# Nanobody substitutions at a cysteine site on a TusA family protein

A loop cysteine, followed directly by a proline, marks this site on the TusA family sulfurtransferase from Thiomicrorhabdus. The helices around it present nonpolar side chains, an aspartate and several lysines.

Target sequence: MQTLDFSGLACPMPVIKLKKFLAESPDVIQPFLVVLTDKGGLKDIPAFCKQKELSCELKQTEPCLVFQIQRAVHGIE

Starting binder, a 121-residue nanobody (VHH): QVQLVETGGGSVQAGDSLTLSCAASERISSDFALGWYRQVPGKEREPVAALILISGTANYADSVEGRFTISRDNAKNTMYLRMSSLKPEDTAVYYCAAWDLDDVDDDYAYWGQGTQVTVSS

A model of the two together, with the target as the first chain:
């Protein structure tokens, strides 16, 4: 499972870099992890994922935030 | 293209309050992130506050949490940084920034030109 490490990045950079990864990797359909230390990520990452129709599962809050993310639509019907 | 203009900087004494404004030349939609950064000469810009419009969540650097408040006025197309209990270490050039979260090309921010805040002890 691929992991994106955004530790040490301040808001809004984790959301910006997640957006950039998704735009650069349209073919990634497997779940991936996002790691971050910014406390605002608890609200920001799920809100972004909801807007982009991504599944988003909080896996860990300490010592850092970890989200498992996957494109909710794996194909067209 | 969005242009950002900061105003409201100046010289104040420690313990004073100051509010910075950032006016945008075009409407900022809910698909944007907004932020304030600051830079001391010889150092890199550091984040101060950010507002993710879609979540409505404001986030702050530890050094300013509890003292600074970021907000936005949609009708005036303007973002604010209300700074209270100012300290000499808050002295810096303050920049506002905006990111288009739907832009697929890259992670460019729109940046203002900066406004100086000087806090004397």
């Amino acid at each position: 499972m691929q992991t994106l490490d955004f530790s040490g990045l301040a808001c809004p950079m984790p959301v910006i870099k997640l957006k950039k990864f998704l735009a650069e990797s349209p073919d990634v359909i497997q779940p991936f992890l996002v790691v971050l230390t910014d406390k605002g990520g608890l609200k920001d990452i799920p809100a972004f994922c909801k807007q982009k129709e991504l599944s988003c599962e909080l896996k860990q809050t300490e010592p850092c935030l970890v989200f498992q993310i996957q494109r909710a639509v794996h194909g067209i019907e | 293209q969005v242009q950002l203009v900061e105003t409201g900087g100046g010289s104040v004494q420690a313990g004073d309050s100051l509010t910075l404004s950032c006016a945008a030349s075009e409407r900022i939609s809910s698909d944007f992130a907004l932020g304030w950064y600051r830079q001391v000469p010889g150092k890199e810009r550091e984040p101060v506050a950010a507002l993710i419009l879609i979540s409505g969540t404001a986030n702050y650097a530890d050094s300013v949490e509890g003292r600074f408040t970021i907000s936005r006025d949609n009708a005036k197309n303007t973002m604010y940084l209300r700074m209270s209990s100012l300290k000499p270490e808050d002295t810096a050039v303050y920049y506002c920034a905006a990111w288009d979260l739907d832009d697929v090309d890259d992670d460019y921010a729109y940046w203002g030109q900066g406004t100086q805040v000087t806090v004397s002890s």

All structures and binding outcomes here are computed predictions, not measurements. Numbering runs sequentially along each chain and follows no antibody scheme.

At the start, the binder's CDR2 loop lies against target Cys11, Pro12 and Asp44, while CDR3 reaches target Ile16, Lys19 and Lys20. Each design is built on the running best and compared with it.

## Design 1: Ile52Glu

On this prediction, Ile52Glu would make binding much weaker. In CDR2, Ile52 rests against target Cys11, Pro12 and Asp44; with glutamate, no reliable complex emerges. A carboxylate probably suits neither the nonpolar contacts nor the neighbouring acid. Isoleucine stays.

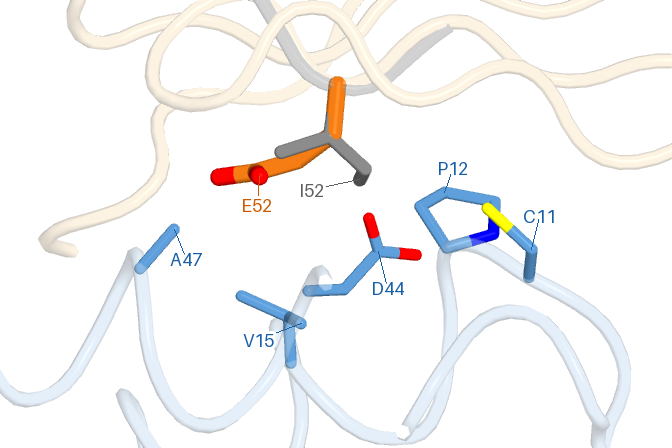
Ile52Glu is laid onto the earlier pose near target Cys11, Pro12 and Asp44, with the old side chain gray, the new one orange and target residues blue. In every panel, a dashed line is a polar contact in that particular model; some don't hold up in repeat predictions, and the text doesn't count them.

## Design 2: Ile52Val

When Ile52Val is introduced, predicted binding improves. Valine keeps contact with target Pro12 and Asp44 but gives up Cys11, and binder Ile54 leaves target Gln51. A branched nonpolar side chain one carbon smaller may fit this space more comfortably. Val52 carries forward.

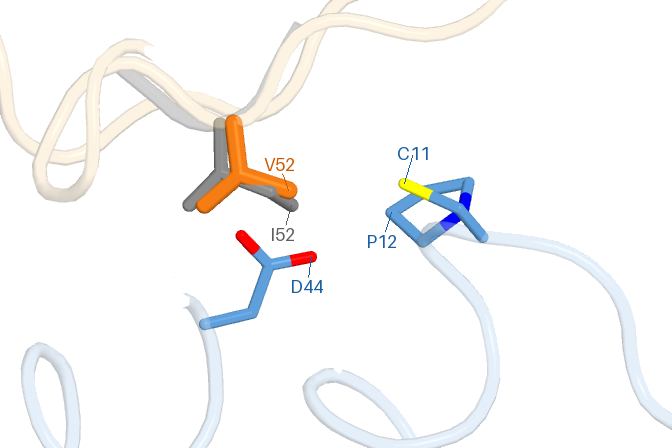
Ile52Val is shown with target Cys11, Pro12 and Asp44.

## Design 3: Asn59Gln

The Asn59Gln variant gives a predicted affinity gain. This CDR2 residue keeps its contact with target Cys11 and adds Gly40, plausibly through glutamine's longer reach. CDR3 contacts also change: binder Asp106 takes over from Asp107 against target Lys20, at the cost of a salt bridge, and binder Leu101 leaves target Val15. Gln59 is kept.

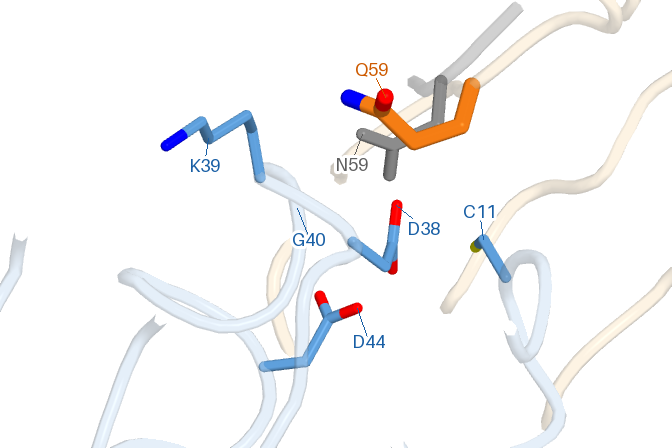
Asn59Gln is shown with target Cys11, Asp38 and Gly40.

## Design 4: Val52Phe

With Val52Phe in place, the binder is predicted to fall far short of the running best. Valine fits against target Pro12 and Asp44, whereas the phenylalanine variant cannot be placed with confidence. The ring is probably too bulky for this space. Val52 stays.

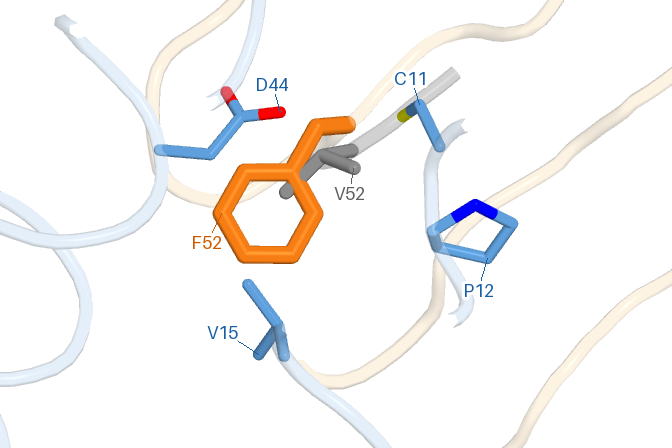
Val52Phe is shown with target Pro12, Val15 and Asp44.

## Design 5: Ala50Pro, Gln59Lys, Asp103Glu

The Ala50Pro, Gln59Lys and Asp103Glu form is expected to grip the target far less tightly. Beforehand, binder Ala50 and Gln59 touch target Cys11, and binder Asp103 makes a backbone hydrogen bond to target Lys19. Afterwards, the binding arrangement is uncertain. Proline might distort CDR2, but its effect is not isolated. The set is dropped.

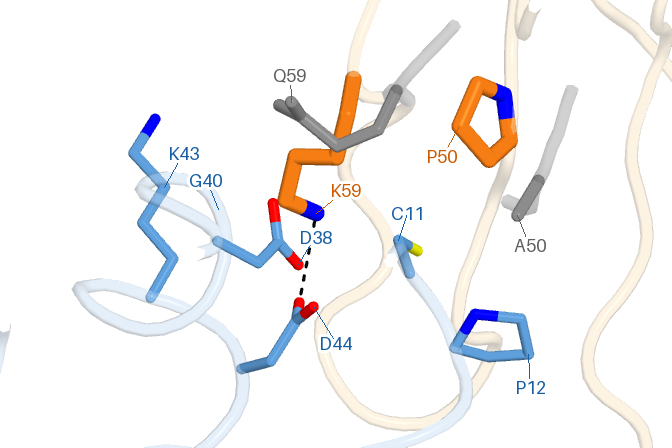
Gln59Lys and Ala50Pro are shown with target Cys11, Pro12 and Gly40.

## Design 6: Leu101Ala

Under Leu101Ala, computed affinity goes up. The CDR3 leucine only grazes target Lys19 and Gln51, while alanine makes a backbone hydrogen bond to Lys19. Binder Ile54 also regains target Gln51 and loses Phe48. Trimming an underused side chain may let the backbone settle closer. Ala101 carries forward.

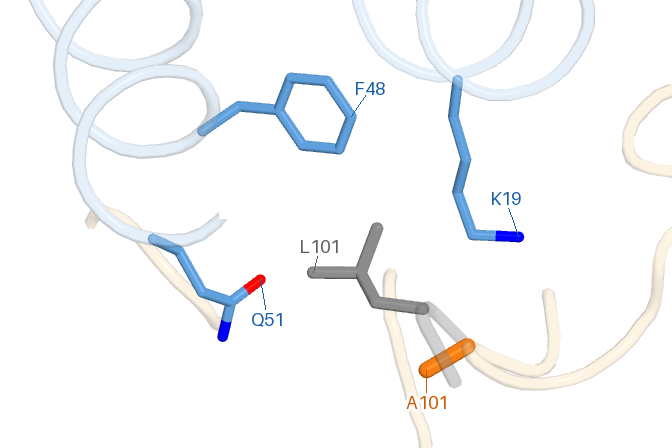
Leu101Ala is shown with target Lys19, Phe48 and Gln51.

## Design 7: Phe32Ile, Asp107Glu

On this prediction, Phe32Ile with Asp107Glu would weaken binding greatly. In CDR1, isoleucine meets the same target residues as phenylalanine: Val15, Ile16, Lys19 and Phe48. In CDR3, Glu107 loses aspartate's salt bridge to target Lys17. Binder Val52 and Trp99 also leave target Val15 and Met13, respectively. Poorer filling of the nonpolar patch or the lost charge pair could be responsible. Neither substitution is kept.

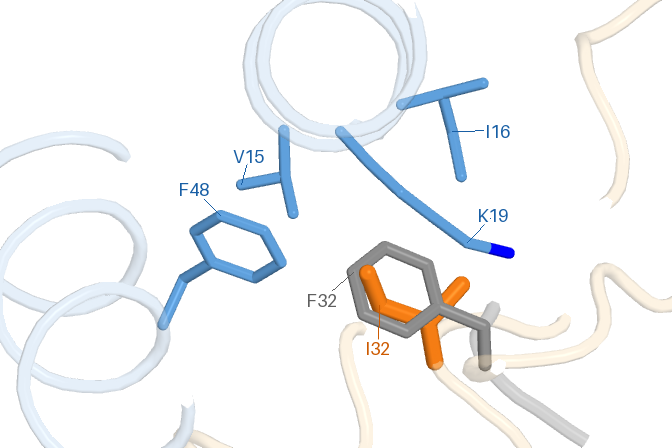
Phe32Ile is shown with target Val15, Ile16, Lys19 and Phe48.

## Design 8: Ile54Trp, Trp99Ala

When Ile54Trp and Trp99Ala enter the running best, predicted binding declines sharply. Binder Ile54 lies against target Ala47 and Gln51, and binder Trp99 covers target Pro12, Met13 and Ile16; the variant has no dependable placement. Crowding in CDR2, the loss of a broad ring in CDR3, or both could explain this. Both are discarded.

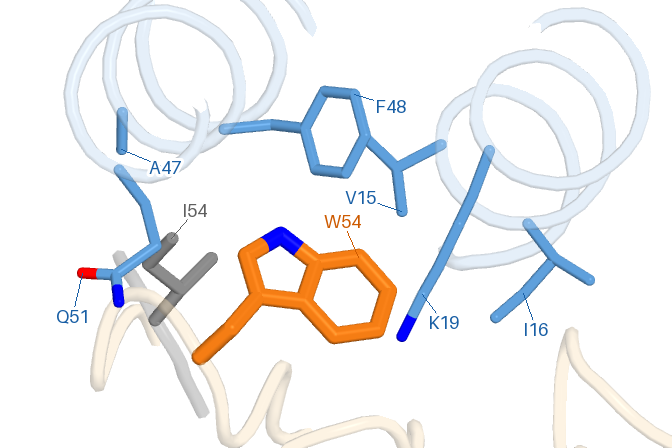
Ile54Trp is shown with target Ala47, Phe48 and Gln51.

## Design 9: Ala58Glu, Gln59Asn, Asp106Asn

The variant with Ala58Glu, Gln59Asn and Asp106Asn gives a large predicted affinity loss. Binder position 58 has no lasting target contact in either form. Asn59 loses target Gly40, Asn106 loses target Lys20, and binder Asp103 loses its backbone hydrogen bond to target Lys19. The cost may be spread across CDR2 and CDR3. The running best stands.

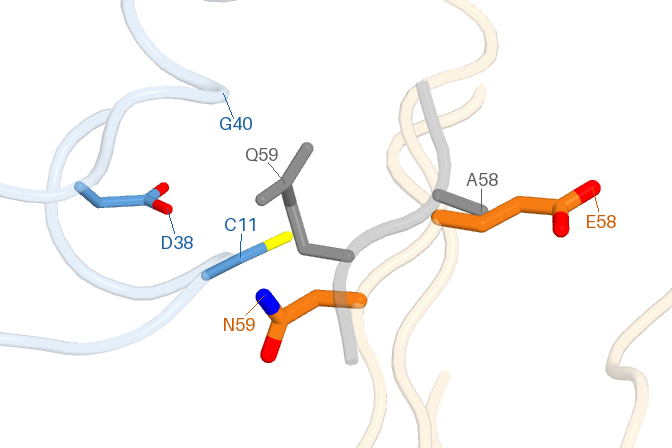
Gln59Asn and Ala58Glu are shown with target Cys11, Asp38 and Gly40.

## Design 10: Thr57Ser, Ala58Arg, Val104Glu

With Thr57Ser, Ala58Arg and Val104Glu in place, the binder is predicted to outbind the running best. Ser57 only brushes target Asp44, to which threonine makes a hydrogen bond. Arg58 finds no stable partner, and Glu104 gives up valine's contact with target Ala23. These contacts do not explain the gain. All three substitutions carry forward.

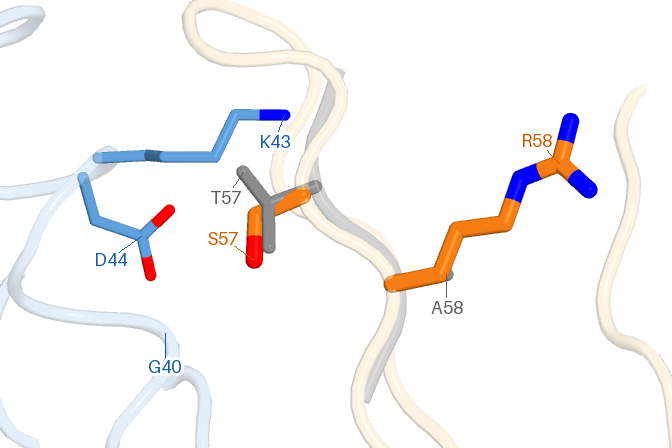
Thr57Ser and Ala58Arg are shown with target Gly40, Lys43 and Asp44.

## Design 11: Val52Ile, Asp106Asn

The Val52Ile and Asp106Asn form is modelled as gripping much less tightly. Ile52 regains target Cys11 but loses Val15, while binder position 106 trades a faint contact with target Lys20 for one with Lys19. Design 2 suggests that isoleucine contributes to the loss, though asparagine may add to it. Neither is kept.

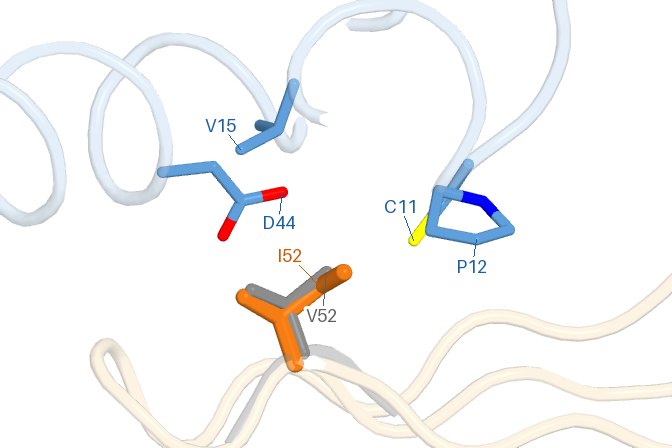
Val52Ile is shown with target Cys11, Pro12, Val15 and Asp44.

## Design 12: Ile54Pro, Ala101Tyr, Asp107Glu

Under Ile54Pro, Ala101Tyr and Asp107Glu, predicted affinity goes down. Pro54 retains little of isoleucine's packing against target Ala47 and Gln51. Glu107 keeps the salt bridge to target Lys17 but loses the one Asp107 now makes to Lys20. Tyr101 adds hydrogen bonds to target Gln51 and, through the backbone, Lys19, apparently without offsetting the losses. The set is dropped.

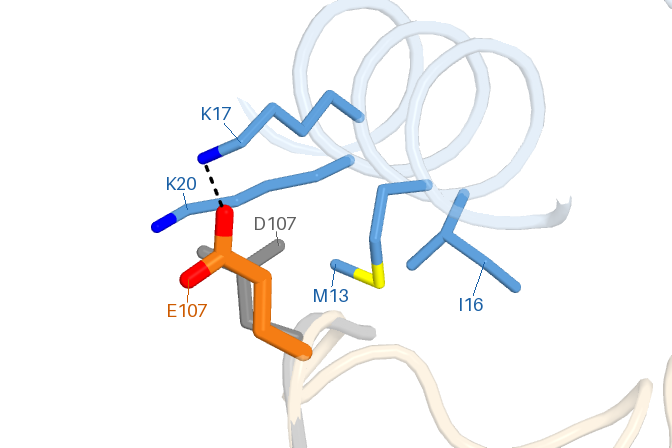
Asp107Glu is shown with target Lys17 and Lys20.

## Design 13: Asp106Ser, Tyr108Glu

On this prediction, Asp106Ser with Tyr108Glu would make binding stronger. In CDR3, position 106 only skims the target before and after, and position 108 holds no persistent contact. Elsewhere, binder Glu104 gains a salt bridge to target Lys52, so the benefit may come indirectly through the loop's placement. Both substitutions are kept.

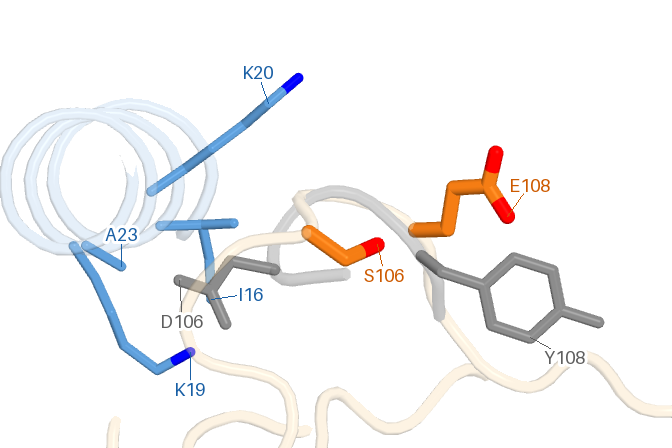
Asp106Ser and Tyr108Glu are shown with target Ile16 and Lys20.

## Design 14: Ile54Tyr, Ser55Asn, Asp107Met

When Ile54Tyr, Ser55Asn and Asp107Met are introduced, computed binding declines steeply. In the running best, Ile54 meets target Ala47 and Phe48, Ser55 hydrogen-bonds to target Asp44, and Asp107 pairs with target Lys17 and Lys20. The variant yields no trustworthy complex. Neutral methionine cannot form salt bridges, though added bulk in CDR2 may matter too. None is kept.

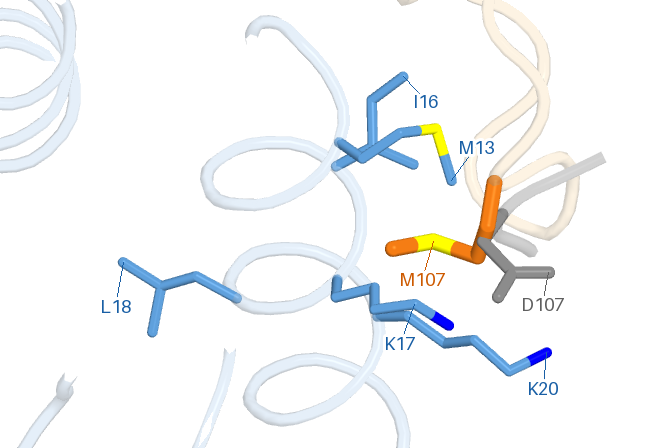
Asp107Met is shown with target Ile16, Lys17 and Lys20.

## Design 15: Ser55Asn, Asp105Asn

The Ser55Asn and Asp105Asn variant gives a predicted affinity loss. Asn55 still hydrogen-bonds to target Asp44 and adds a bond to the Lys43 backbone, but its packing moves from those residues to Ala47. Binder position 105 stays loosely beside target Lys20, Ala23 and Glu24. Shifted packing or lost negative charge may outweigh the added bonding. Both are dropped.

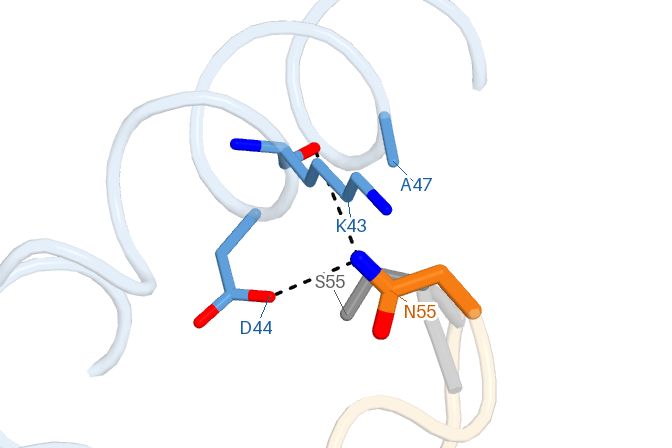
Ser55Asn is shown with target Lys43, Asp44 and Ala47.

## Design 16: Gln59Asn

With Gln59Asn alone, the binder is predicted to underperform the running best. Asparagine keeps target Cys11 and gains a hydrogen bond to Asp38, but loses Gly40. Together with design 3, this suggests that glutamine's reach is worth more than the new bond. Gln59 stays.

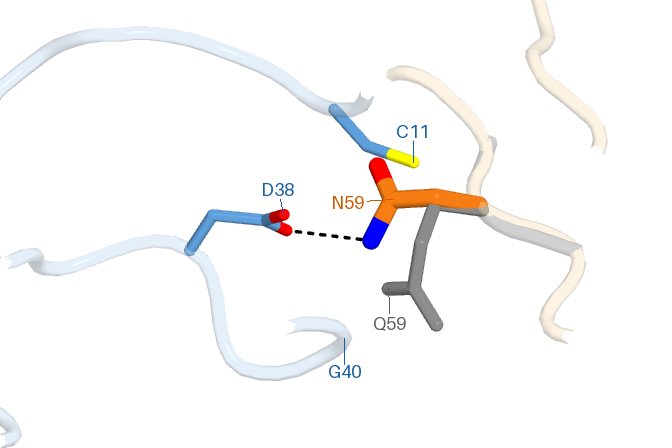
Gln59Asn is shown with target Cys11, Asp38 and Gly40.

## Design 17: Glu104Asp

The Glu104Asp form is expected to grip about as tightly as the running best. The shorter CDR3 acid switches its salt bridge from target Lys52 to Lys19, so either length seems able to find a lysine. Glu104 stays.

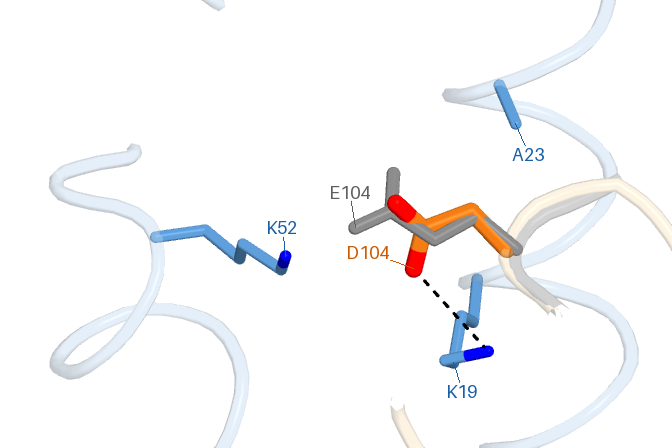
Glu104Asp is shown with target Lys19, Ala23 and Lys52.

## Design 18: Ser106Asp

Under Ser106Asp, predicted affinity holds roughly steady. Serine lightly touches target Ile16 and Lys20, and aspartate only Lys20. Since this reverses half of design 13 at little cost, Tyr108Glu is the likelier source of that gain. Ser106 stays.

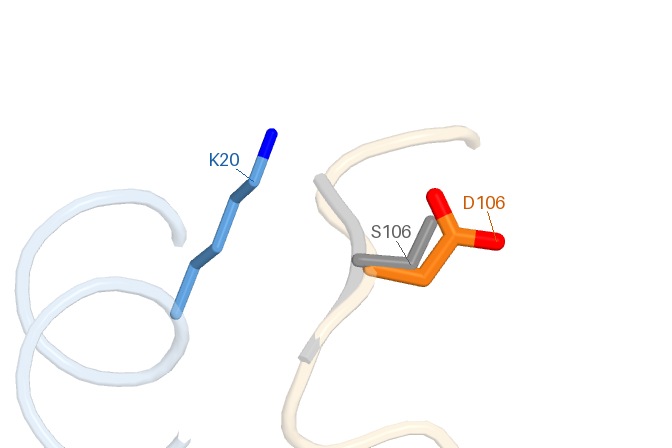
Ser106Asp is shown with target Lys20.

## Design 19: Ser55Leu, Asp100Ala, Ser106Gln

On this prediction, Ser55Leu, Asp100Ala and Ser106Gln would make binding far weaker. Binder Asp100 and Ser106 have only marginal contacts, whereas Ser55 sits against target Lys43 and hydrogen-bonds to Asp44. The variant has no well-defined bound position. Leucine, larger and lacking a hydroxyl, is a plausible cause but is not tested alone. The set is discarded.

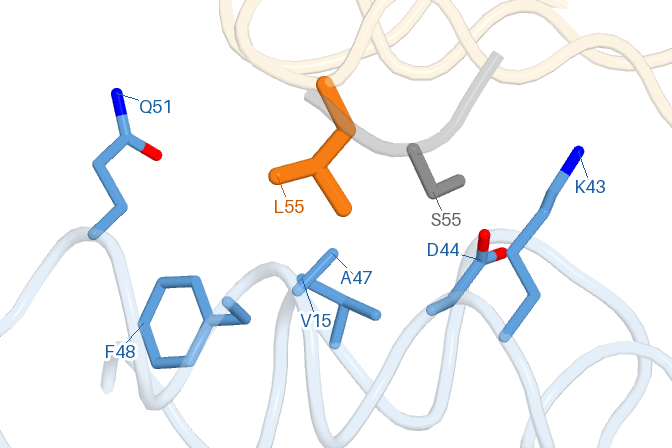
Ser55Leu is shown with target Lys43, Asp44 and Ala47.

## The substitutions carried forward

Design 13 is the overall best, with a confidently modelled interface and much better predicted binding than the start. It carries Ile52Val, Thr57Ser, Ala58Arg, Asn59Gln, Leu101Ala, Val104Glu, Asp106Ser and Tyr108Glu.

Final sequence: QVQLVETGGGSVQAGDSLTLSCAASERISSDFALGWYRQVPGKEREPVAALVLISGSRQYADSVEGRFTISRDNAKNTMYLRMSSLKPEDTAVYYCAAWDADDEDSDEAYWGQGTQVTVSS

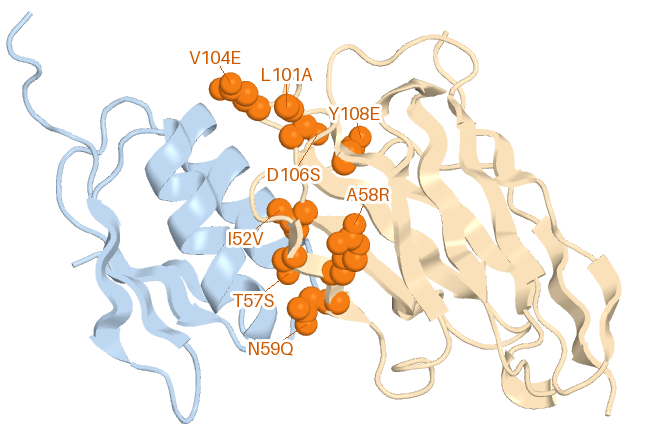
The whole final complex shows the target in pale blue, the binder in pale orange and the side chains that differ from the start as orange spheres.

## What this target wants from a binder

Around target Cys11, Pro12 and Asp44, the predictions favor a closely fitted CDR2. Single substitutions give the clearest evidence: binder position 52 prefers compact, nonpolar valine, and position 59 prefers a glutamine that reaches target Gly40. In CDR3, alanine is likewise favored over leucine at 101.

The favored interface covers the target's nonpolar surface with binder Phe32, Ile54 and Trp99, and offers target Asp44 the small hydroxyl side chain of Ser55. Binder Asp107 pairs with target Lys17 and Lys20. Every design replacing one of these binder residues fares worse, but always alongside other substitutions, so their individual importance is inferred. Either acid serves at binder position 104, and serine or aspartate at 106.

The predictions argue against an acid or a large ring at binder position 52 and against shortening Gln59. They also caution against judging a design by its new hydrogen bonds, since several designs gain one and still lose predicted affinity.